Mutations in a nanobody modelled against a Streptococcus GNAT acetyltransferase

The nanobody covered a surface of a GNAT-family acetyltransferase from Streptococcus made up of the end of a helix, several polar loops and a patch near the N-terminus. All structures and outcomes described here were computed, and none was tested in the laboratory.

Target sequence: MQIRTIIEKDYEQVLALQNHIWTPYNSPVFDQKWTVDDILKRRGSRADILIAVENDLVLGMLSYNPMYPFEQGDHVVTFGLAVHPNAQGKGVGKALLLAFFELAHSLDFLKISMHVTAGNSSAIALYEKMGFQLEAKLEGNLRINGVFHDNLMYGKWLEGQDA

Starting nanobody: QVQLQESGGGLVQPGGSLRLSCAASGSTFSSYTMGWYRQPPGKQREWVATITKFDLTNYADSVKGRFAISRDNAKNTVYLQMNDLKPEDTAVYYCNAAKRSRESWGQGTQVTVSS

Computed backbone of the complex, before any changes:
Amino acid sequence: MQIRTIIEKDYEQVLALQNHIWTPYNSPVFDQKWTVDDILKRRGSRADILIAVENDLVLGMLSYNPMYPFEQGDHVVTFGLAVHPNAQGKGVGKALLLAFFELAHSLDFLKISMHVTAGNSSAIALYEKMGFQLEAKLEGNLRINGVFHDNLMYGKWLEGQDA
Amino acid sequence: QVQLQESGGGLVQPGGSLRLSCAASGSTFSSYTMGWYRQPPGKQREWVATITKFDLTNYADSVKGRFAISRDNAKNTVYLQMNDLKPEDTAVYYCNAAKRSRESWGQGTQVTVSS
Repeated sequence: MQIRTIIEKDYEQVLALQNHIWTPYNSPVFDQKWTVDDILKRRGSRADILIAVENDLVLGMLSYNPMYPFEQGDHVVTFGLAVHPNAQGKGVGKALLLAFFELAHSLDFLKISMHVTAGNSSAIALYEKMGFQLEAKLEGNLRINGVFHDNLMYGKWLEGQDA
Repeated sequence: QVQLQESGGGLVQPGGSLRLSCAASGSTFSSYTMGWYRQPPGKQREWVATITKFDLTNYADSVKGRFAISRDNAKNTVYLQMNDLKPEDTAVYYCNAAKRSRESWGQGTQVTVSS
């Protein structure tokens, strides 16, 4: 299993993964479909997509970008993580996160911050195992199919941060 | 602030090669993420390549496999090796030094690929 940055030959499999995996229980934007343009918009010097690949099959993806558009928050990066259902239990999420921690540090990010829907127990368990800590519970901040869901904020400081 | 000066641009035939250089001064070069951007005629500036302070590289799709970014911290210089040049690579190429959202830009060097 190899972790690397996305290239054009990967786009078809990444679109298939992104457009198939999301449900009301694991994403507040579960019904949004990506096109190639959505991939291109997420690629640049401080934002891109990491993929896990084995035998030319995309097993998972991690999309990252600066969390805030302003200088006072430019040390914070956020991400989304998707693992192919057929690749569960192979350590794909952990491998993507470890590669992302090194890459984010190399880009001078100091902190990772992200949202996760409270019902996404498997993602929460992974994030806590990887050293993320709960920082906020936003009660009922998502309304999906007429049901209110809590939105959680998790954070992790990267090594070498100075205020 | 870091000051940046590009060189190595010019006129080249399709399929040819050029090596751009960007000399940096006035700051600690090794702590910056260095990059190349380009502005094609009549278009907005677009990202081409990045090299982090840990020498991790990344490229735009249009140049992957043809261009190579590198850095020499002893000389405070970043390079862009451009191979198999195509007419669509014609642009002003800009060097960039970034620390998070803080950026410094060179004045640019013209690359023209013409048959």

Residues are numbered sequentially along each chain, without an antibody numbering scheme. In the starting model, CDR2 lay against the target helix bearing L103, H105, S106 and L107, and also reached target R43, S45, D48 and D108. CDR3 met target E71, D74, H75, D108 and L110, while framework residues touched target I7, Y11 and R43 to S45. Each mutant carried one mutation of the running best, initially the starting nanobody, and was compared with it. All mutations were in the nanobody.

1. T52K, in CDR2, was predicted to diminish binding greatly. The threonine had rested against target S106 and L107, whereas the lysine mutant could not be placed on the target with confidence. A long, charged side chain probably fitted poorly against this partly hydrophobic helix surface.

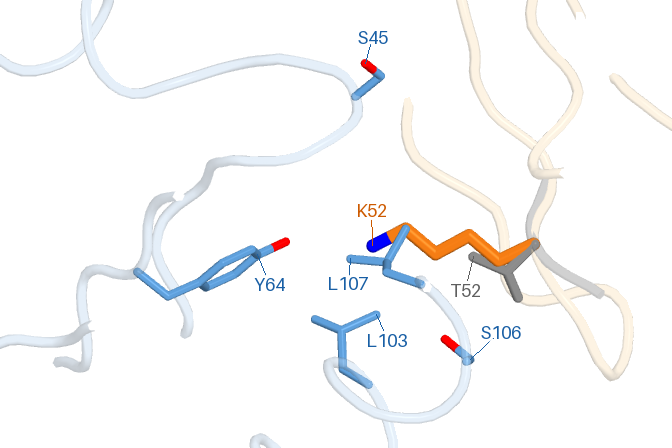
T52K laid onto the earlier design's pose near target L103, S106 and L107, with the old side chain in gray, the new one in orange and target residues in blue. These views use one predicted model apiece and draw its polar contacts as dashes; only those that persist from model to model count as bonds in the text.

2. S101T, in CDR3, ranked about level with the running best and was not kept. Like serine, threonine sat against target D74 and hydrogen-bonded to it through both backbone and side chain. The hydroxyl was preserved, and the added methyl group seemed to make little difference.

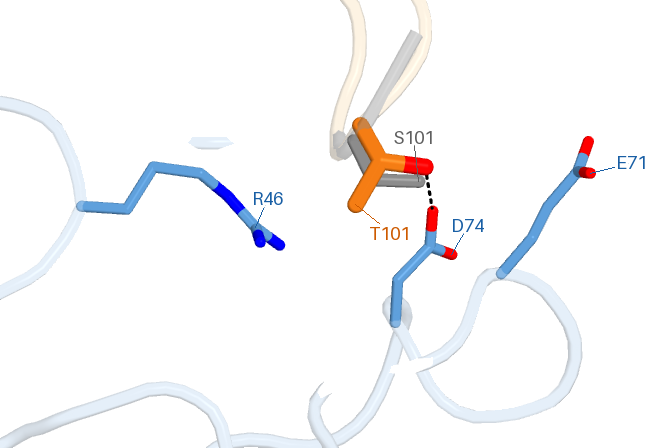
S101T with target R46, E71 and D74.

3. T52L ranked far worse. Threonine's contacts with target S106 and L107 gave way to an uncertain binding mode. Since a hydrophobic replacement fared as poorly as a charged one, the likely problem was extra size or the loss of threonine's branched, hydroxyl-bearing shape.

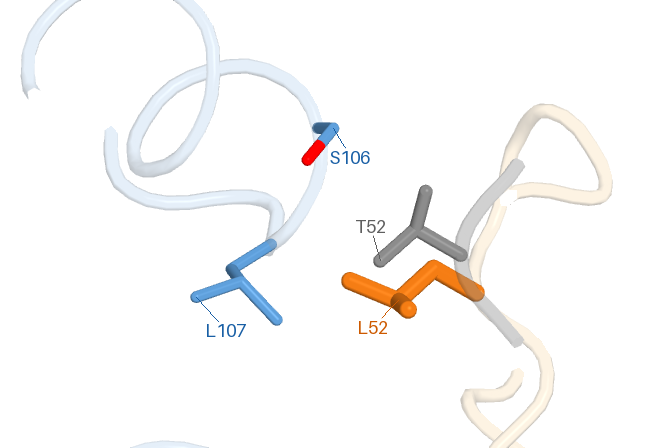
T52L beside target S106 and L107.

4. Y59H, in CDR2, was predicted to diminish binding. Y59 had hydrogen-bonded to target R43 through its backbone, and the mutant had no reliable pose. Histidine offers the same backbone, so the contacts did not explain the loss. The tyrosine ring may have supported the nanobody's own structure.

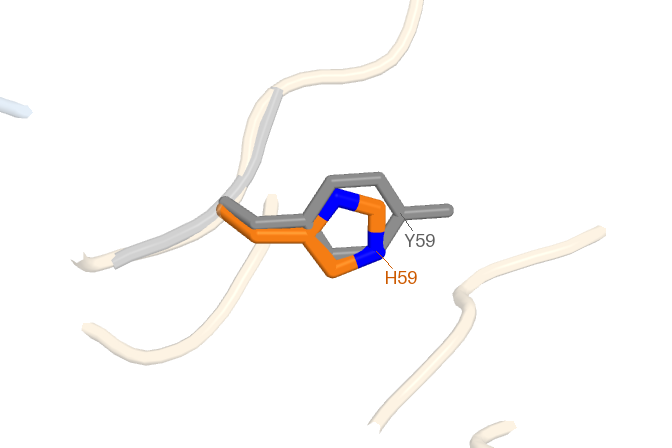
Y59H, with no target residue close enough to be drawn.

5. With S101N, predicted binding diminished sharply. The serine had been hydrogen-bonded to target D74, but no dependable complex emerged with asparagine. An amide can also donate hydrogen bonds, although its greater reach and different geometry may not have suited a site that accepted a short hydroxyl side chain.

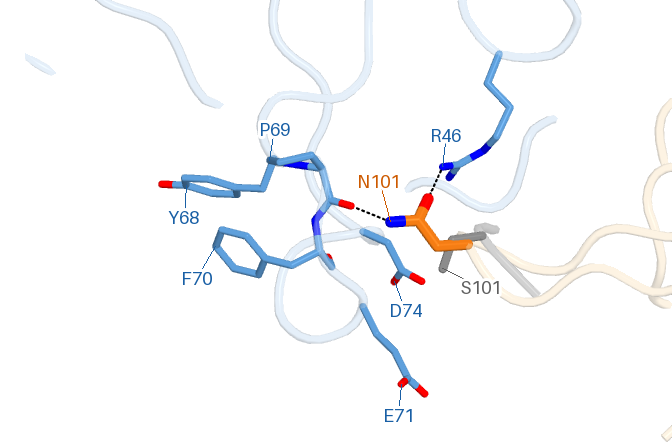
S101N among target R46, F70, E71 and D74.

6. K99Y, in CDR3, left predicted binding essentially unchanged and was not carried forward. Tyrosine leaned on target D108 as lysine had, and nanobody R100 gained a backbone hydrogen bond with target R46. A positive charge at position 99 therefore appeared dispensable in this design when another large side chain took its place.

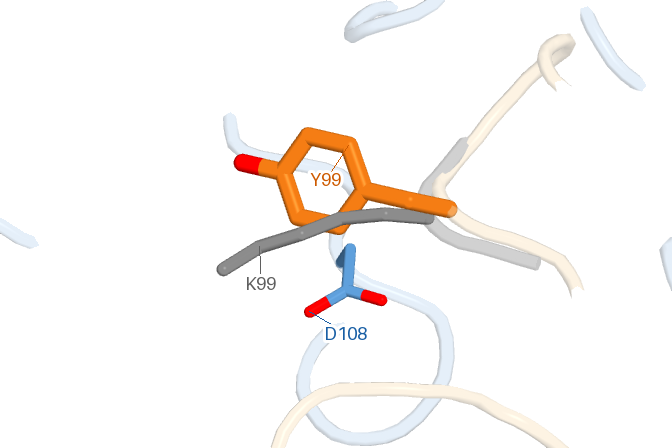
K99Y next to target D108.

7. Y59E ranked worse. The starting model's backbone hydrogen bond to target R43 could not be assessed in the mutant, whose placement was uncertain. As with histidine, the cause was unclear, but both results were consistent with an indirect, structural role for the tyrosine.

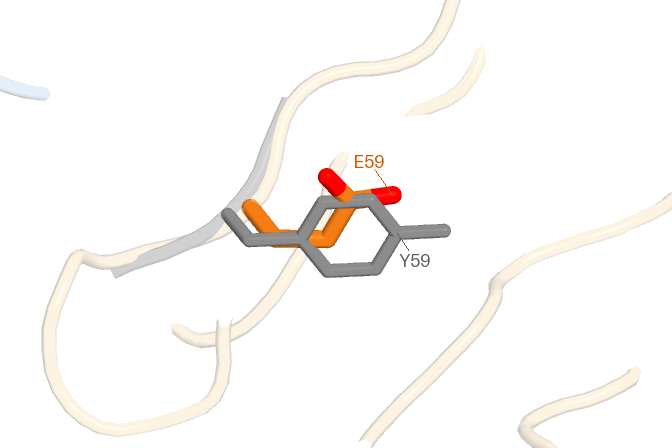
Y59E, with no target residue near enough to appear.

8. T33L, in CDR1, was predicted to boost binding, and the mutant became the running best. Threonine had only grazed target S106 and L107, whereas leucine packed against L107. Nanobody R102 also gained close contact with its salt-bridge partner, target E71. The longer nonpolar side chain probably filled a gap beside the target leucine.

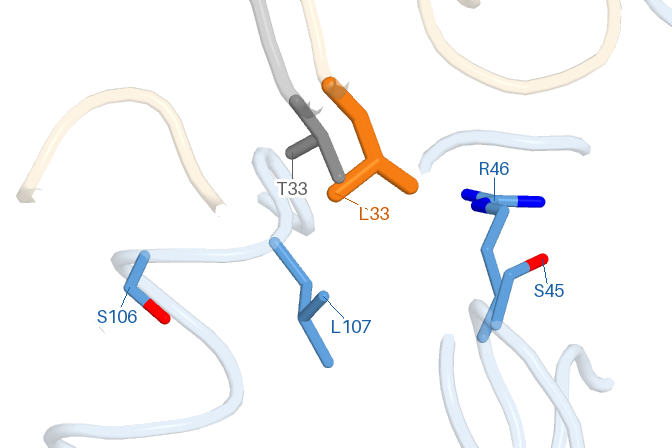
T33L with target S45, R46, S106 and L107.

9. D55G, in CDR2, ranked better and was added to T33L in the running best. Neither aspartate nor glycine made lasting contact with the target, so the gain had no direct explanation at the interface. Glycine may have eased the CDR2 turn, or removing a negative charge may have helped near a surface with several acidic residues.

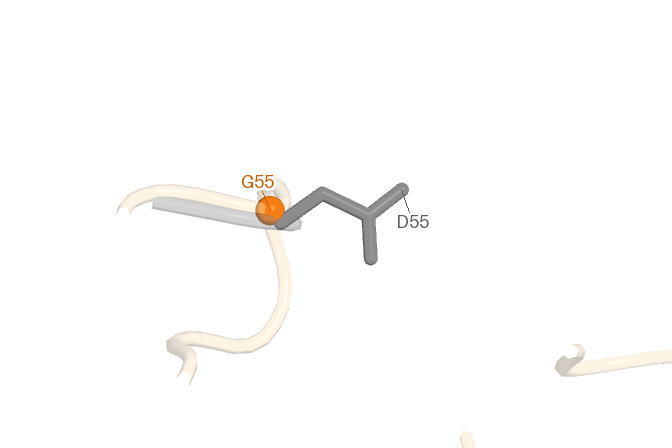
D55G, with no target residue within drawing range.

10. S101G was predicted to diminish binding severely. Serine had engaged target D74 through backbone and side chain, and without that side chain the complex was no longer confidently modelled. Smallness alone was thus insufficient. The hydroxyl probably mattered, and glycine may also have loosened CDR3.

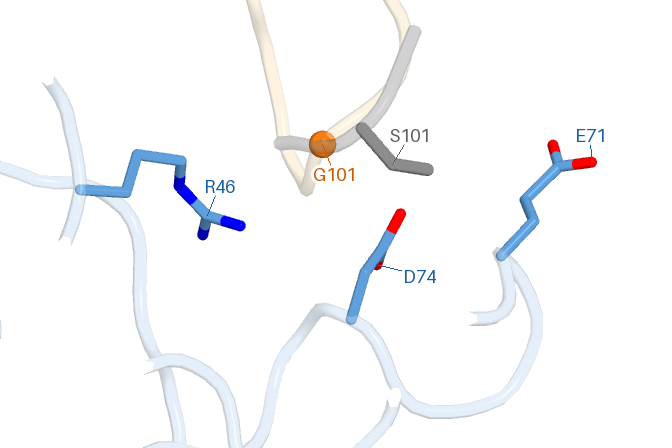
S101G near target R46, E71 and D74.

11. S101R also ranked far worse. The serine's hydrogen bonding to target D74 was replaced by no well-defined pose, even though arginine could in principle pair with target D74 or E71. A short side chain with a well-placed hydroxyl seemed to count for more here than complementary charge.

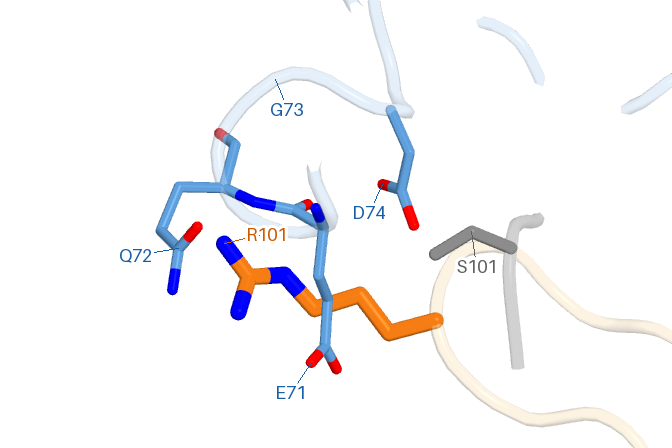
S101R laid onto the earlier design's pose beside target E71, Q72, G73 and D74.

12. F54R, in CDR2, ranked worse. Phenylalanine had lain against target H105 and S106. Arginine kept the S106 contact and hydrogen-bonded to H105, yet this brought no net benefit. A long, flexible cation next to nanobody K53 may have cost more than the hydrogen bond returned.

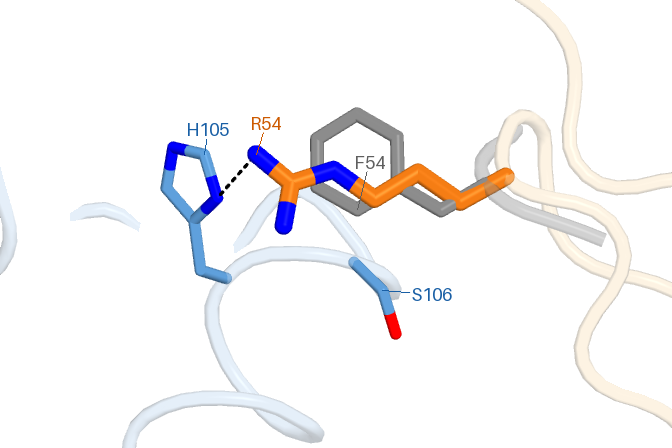
F54R with target H105 and S106.

13. For K99G, a large drop in binding was predicted. In the running best, K99 formed a salt bridge with target D108, while the glycine mutant lacked a trustworthy pose. Tyrosine had been tolerated in the earlier background, so the loss may have reflected missing bulk against D108 or a more mobile loop, and not charge alone.

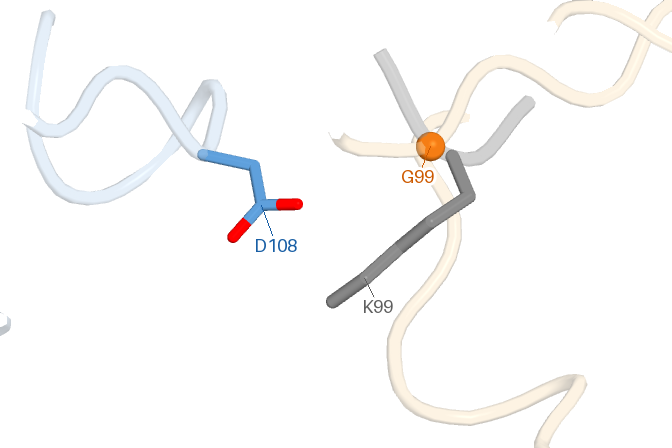
K99G beside target D108.

14. R100S, in CDR3, ranked far worse. The arginine had packed against target D74, H75, D108 and L110, with a salt bridge to D108 and a hydrogen bond to its backbone. The serine mutant was not placed with confidence, presumably because serine had neither the length to span these loops nor the charge to pair with D108.

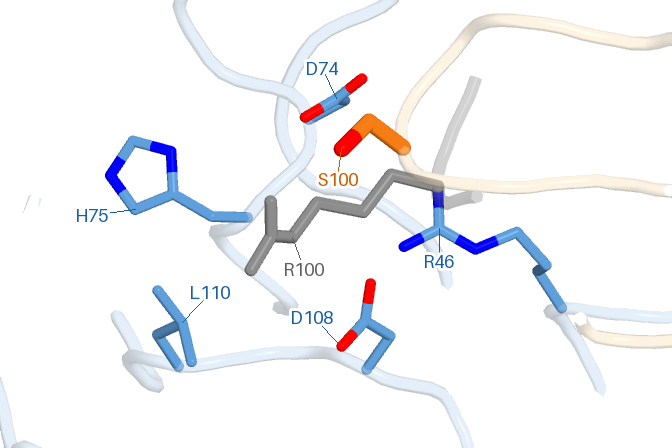
R100S among target D74, H75, D108 and L110.

15. S101N, now in the T33L and D55G background, was again predicted to diminish binding greatly. Serine's hydrogen bonding to target D74 once more gave way to an unresolved binding mode. The gains elsewhere had apparently not made this site more tolerant of an amide.

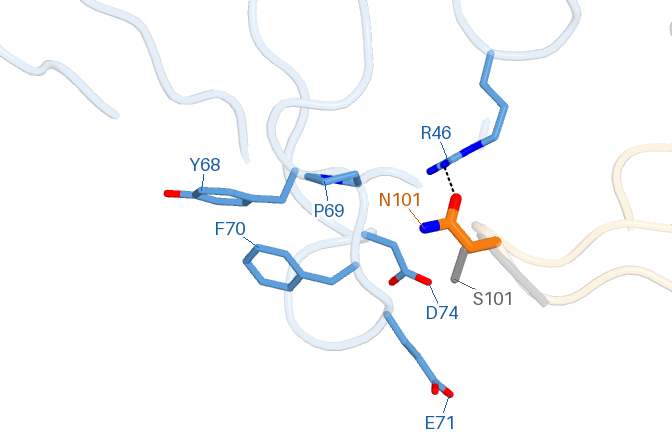
S101N with target R46, Y68, E71 and D74.

16. L33T, which restored the original CDR1 residue, ranked far worse. Leucine had been in contact with target R46 and L107, but threonine only brushed S106 and L107. Nanobody R100 lost its salt bridge to target D108 and R102 lost its packing against target E71, while K53 gained contact with target S106. These shifts suggested that the leucine also helped to seat CDR3.

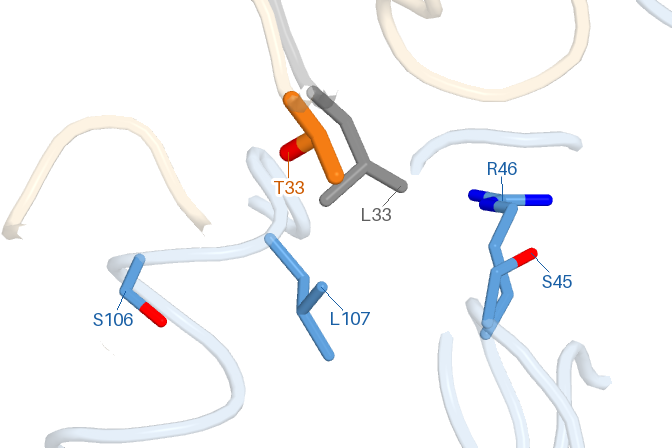
L33T with target S45, R46, S106 and L107.

17. N58H, in CDR2, was predicted to diminish binding substantially. Asparagine had hydrogen-bonded to D48 on a target strand, and histidine yielded no convincing pose. The bulkier, rigid ring was probably unable to reproduce the amide's hydrogen-bond geometry.

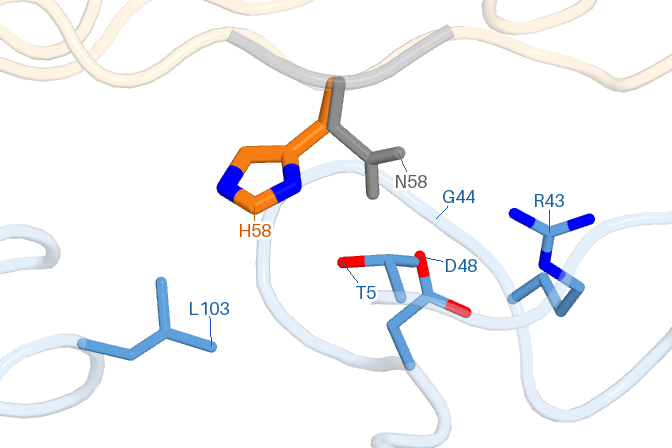
N58H near target T5, R43, D48 and L103.

18. F54T was predicted to boost binding and was kept. Threonine gave up phenylalanine's contact with target H105 but stayed against S106, and neighbouring nanobody K53 gained contact with S106. Taken with the arginine result, this suggested that a compact residue at position 54 let CDR2 settle better against the helix end.

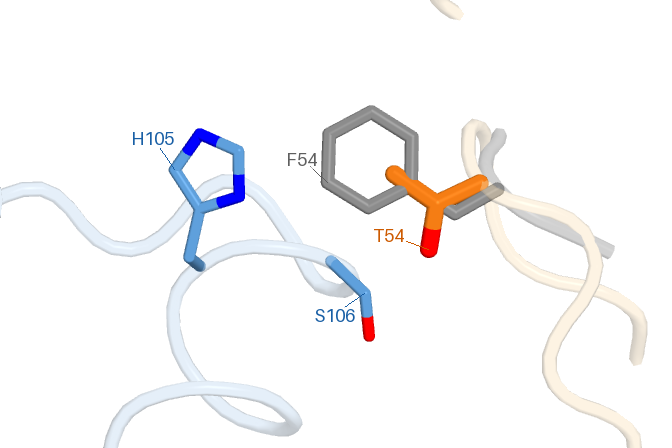
F54T beside target H105 and S106.

The best design overall carried T33L, F54T and D55G. It ranked far better than the starting nanobody, although its predicted interface was only moderately confident.

Final nanobody: QVQLQESGGGLVQPGGSLRLSCAASGSTFSSYLMGWYRQPPGKQREWVATITKTGLTNYADSVKGRFAISRDNAKNTVYLQMNDLKPEDTAVYYCNAAKRSRESWGQGTQVTVSS

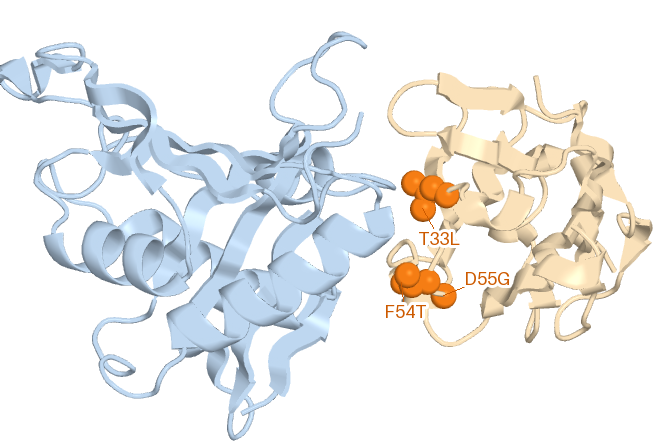
The whole final complex, with the target in pale blue, the nanobody in pale orange and side chains that differ from the start as orange spheres.

Around the end of the target helix, the predictions favored leucine at nanobody position 33 to reach target L107 and R46, and compact threonines at 52 and 54 against S106. They also favored glycine at 55, which made no steady target contact, and tyrosine at 59, whose benefit seemed indirect. Nanobody Y37, W47, T50, K53, L56, D61, K64 and R102 contacted the target but were never varied, so their preferences remained unknown.

At the target's acidic residues, the predictions favored specific shapes as well as charge: asparagine at 58 for D48, a substantial side chain such as lysine or tyrosine at 99 for D108, arginine at 100 to span D74, H75, D108 and L110, and serine or threonine at 101 for D74. They argued against larger residues at 52, arginine at 54, histidine at 58, histidine or glutamate at 59, shortening the side chains at 33, 99 or 100, and removing the hydroxyl at 101.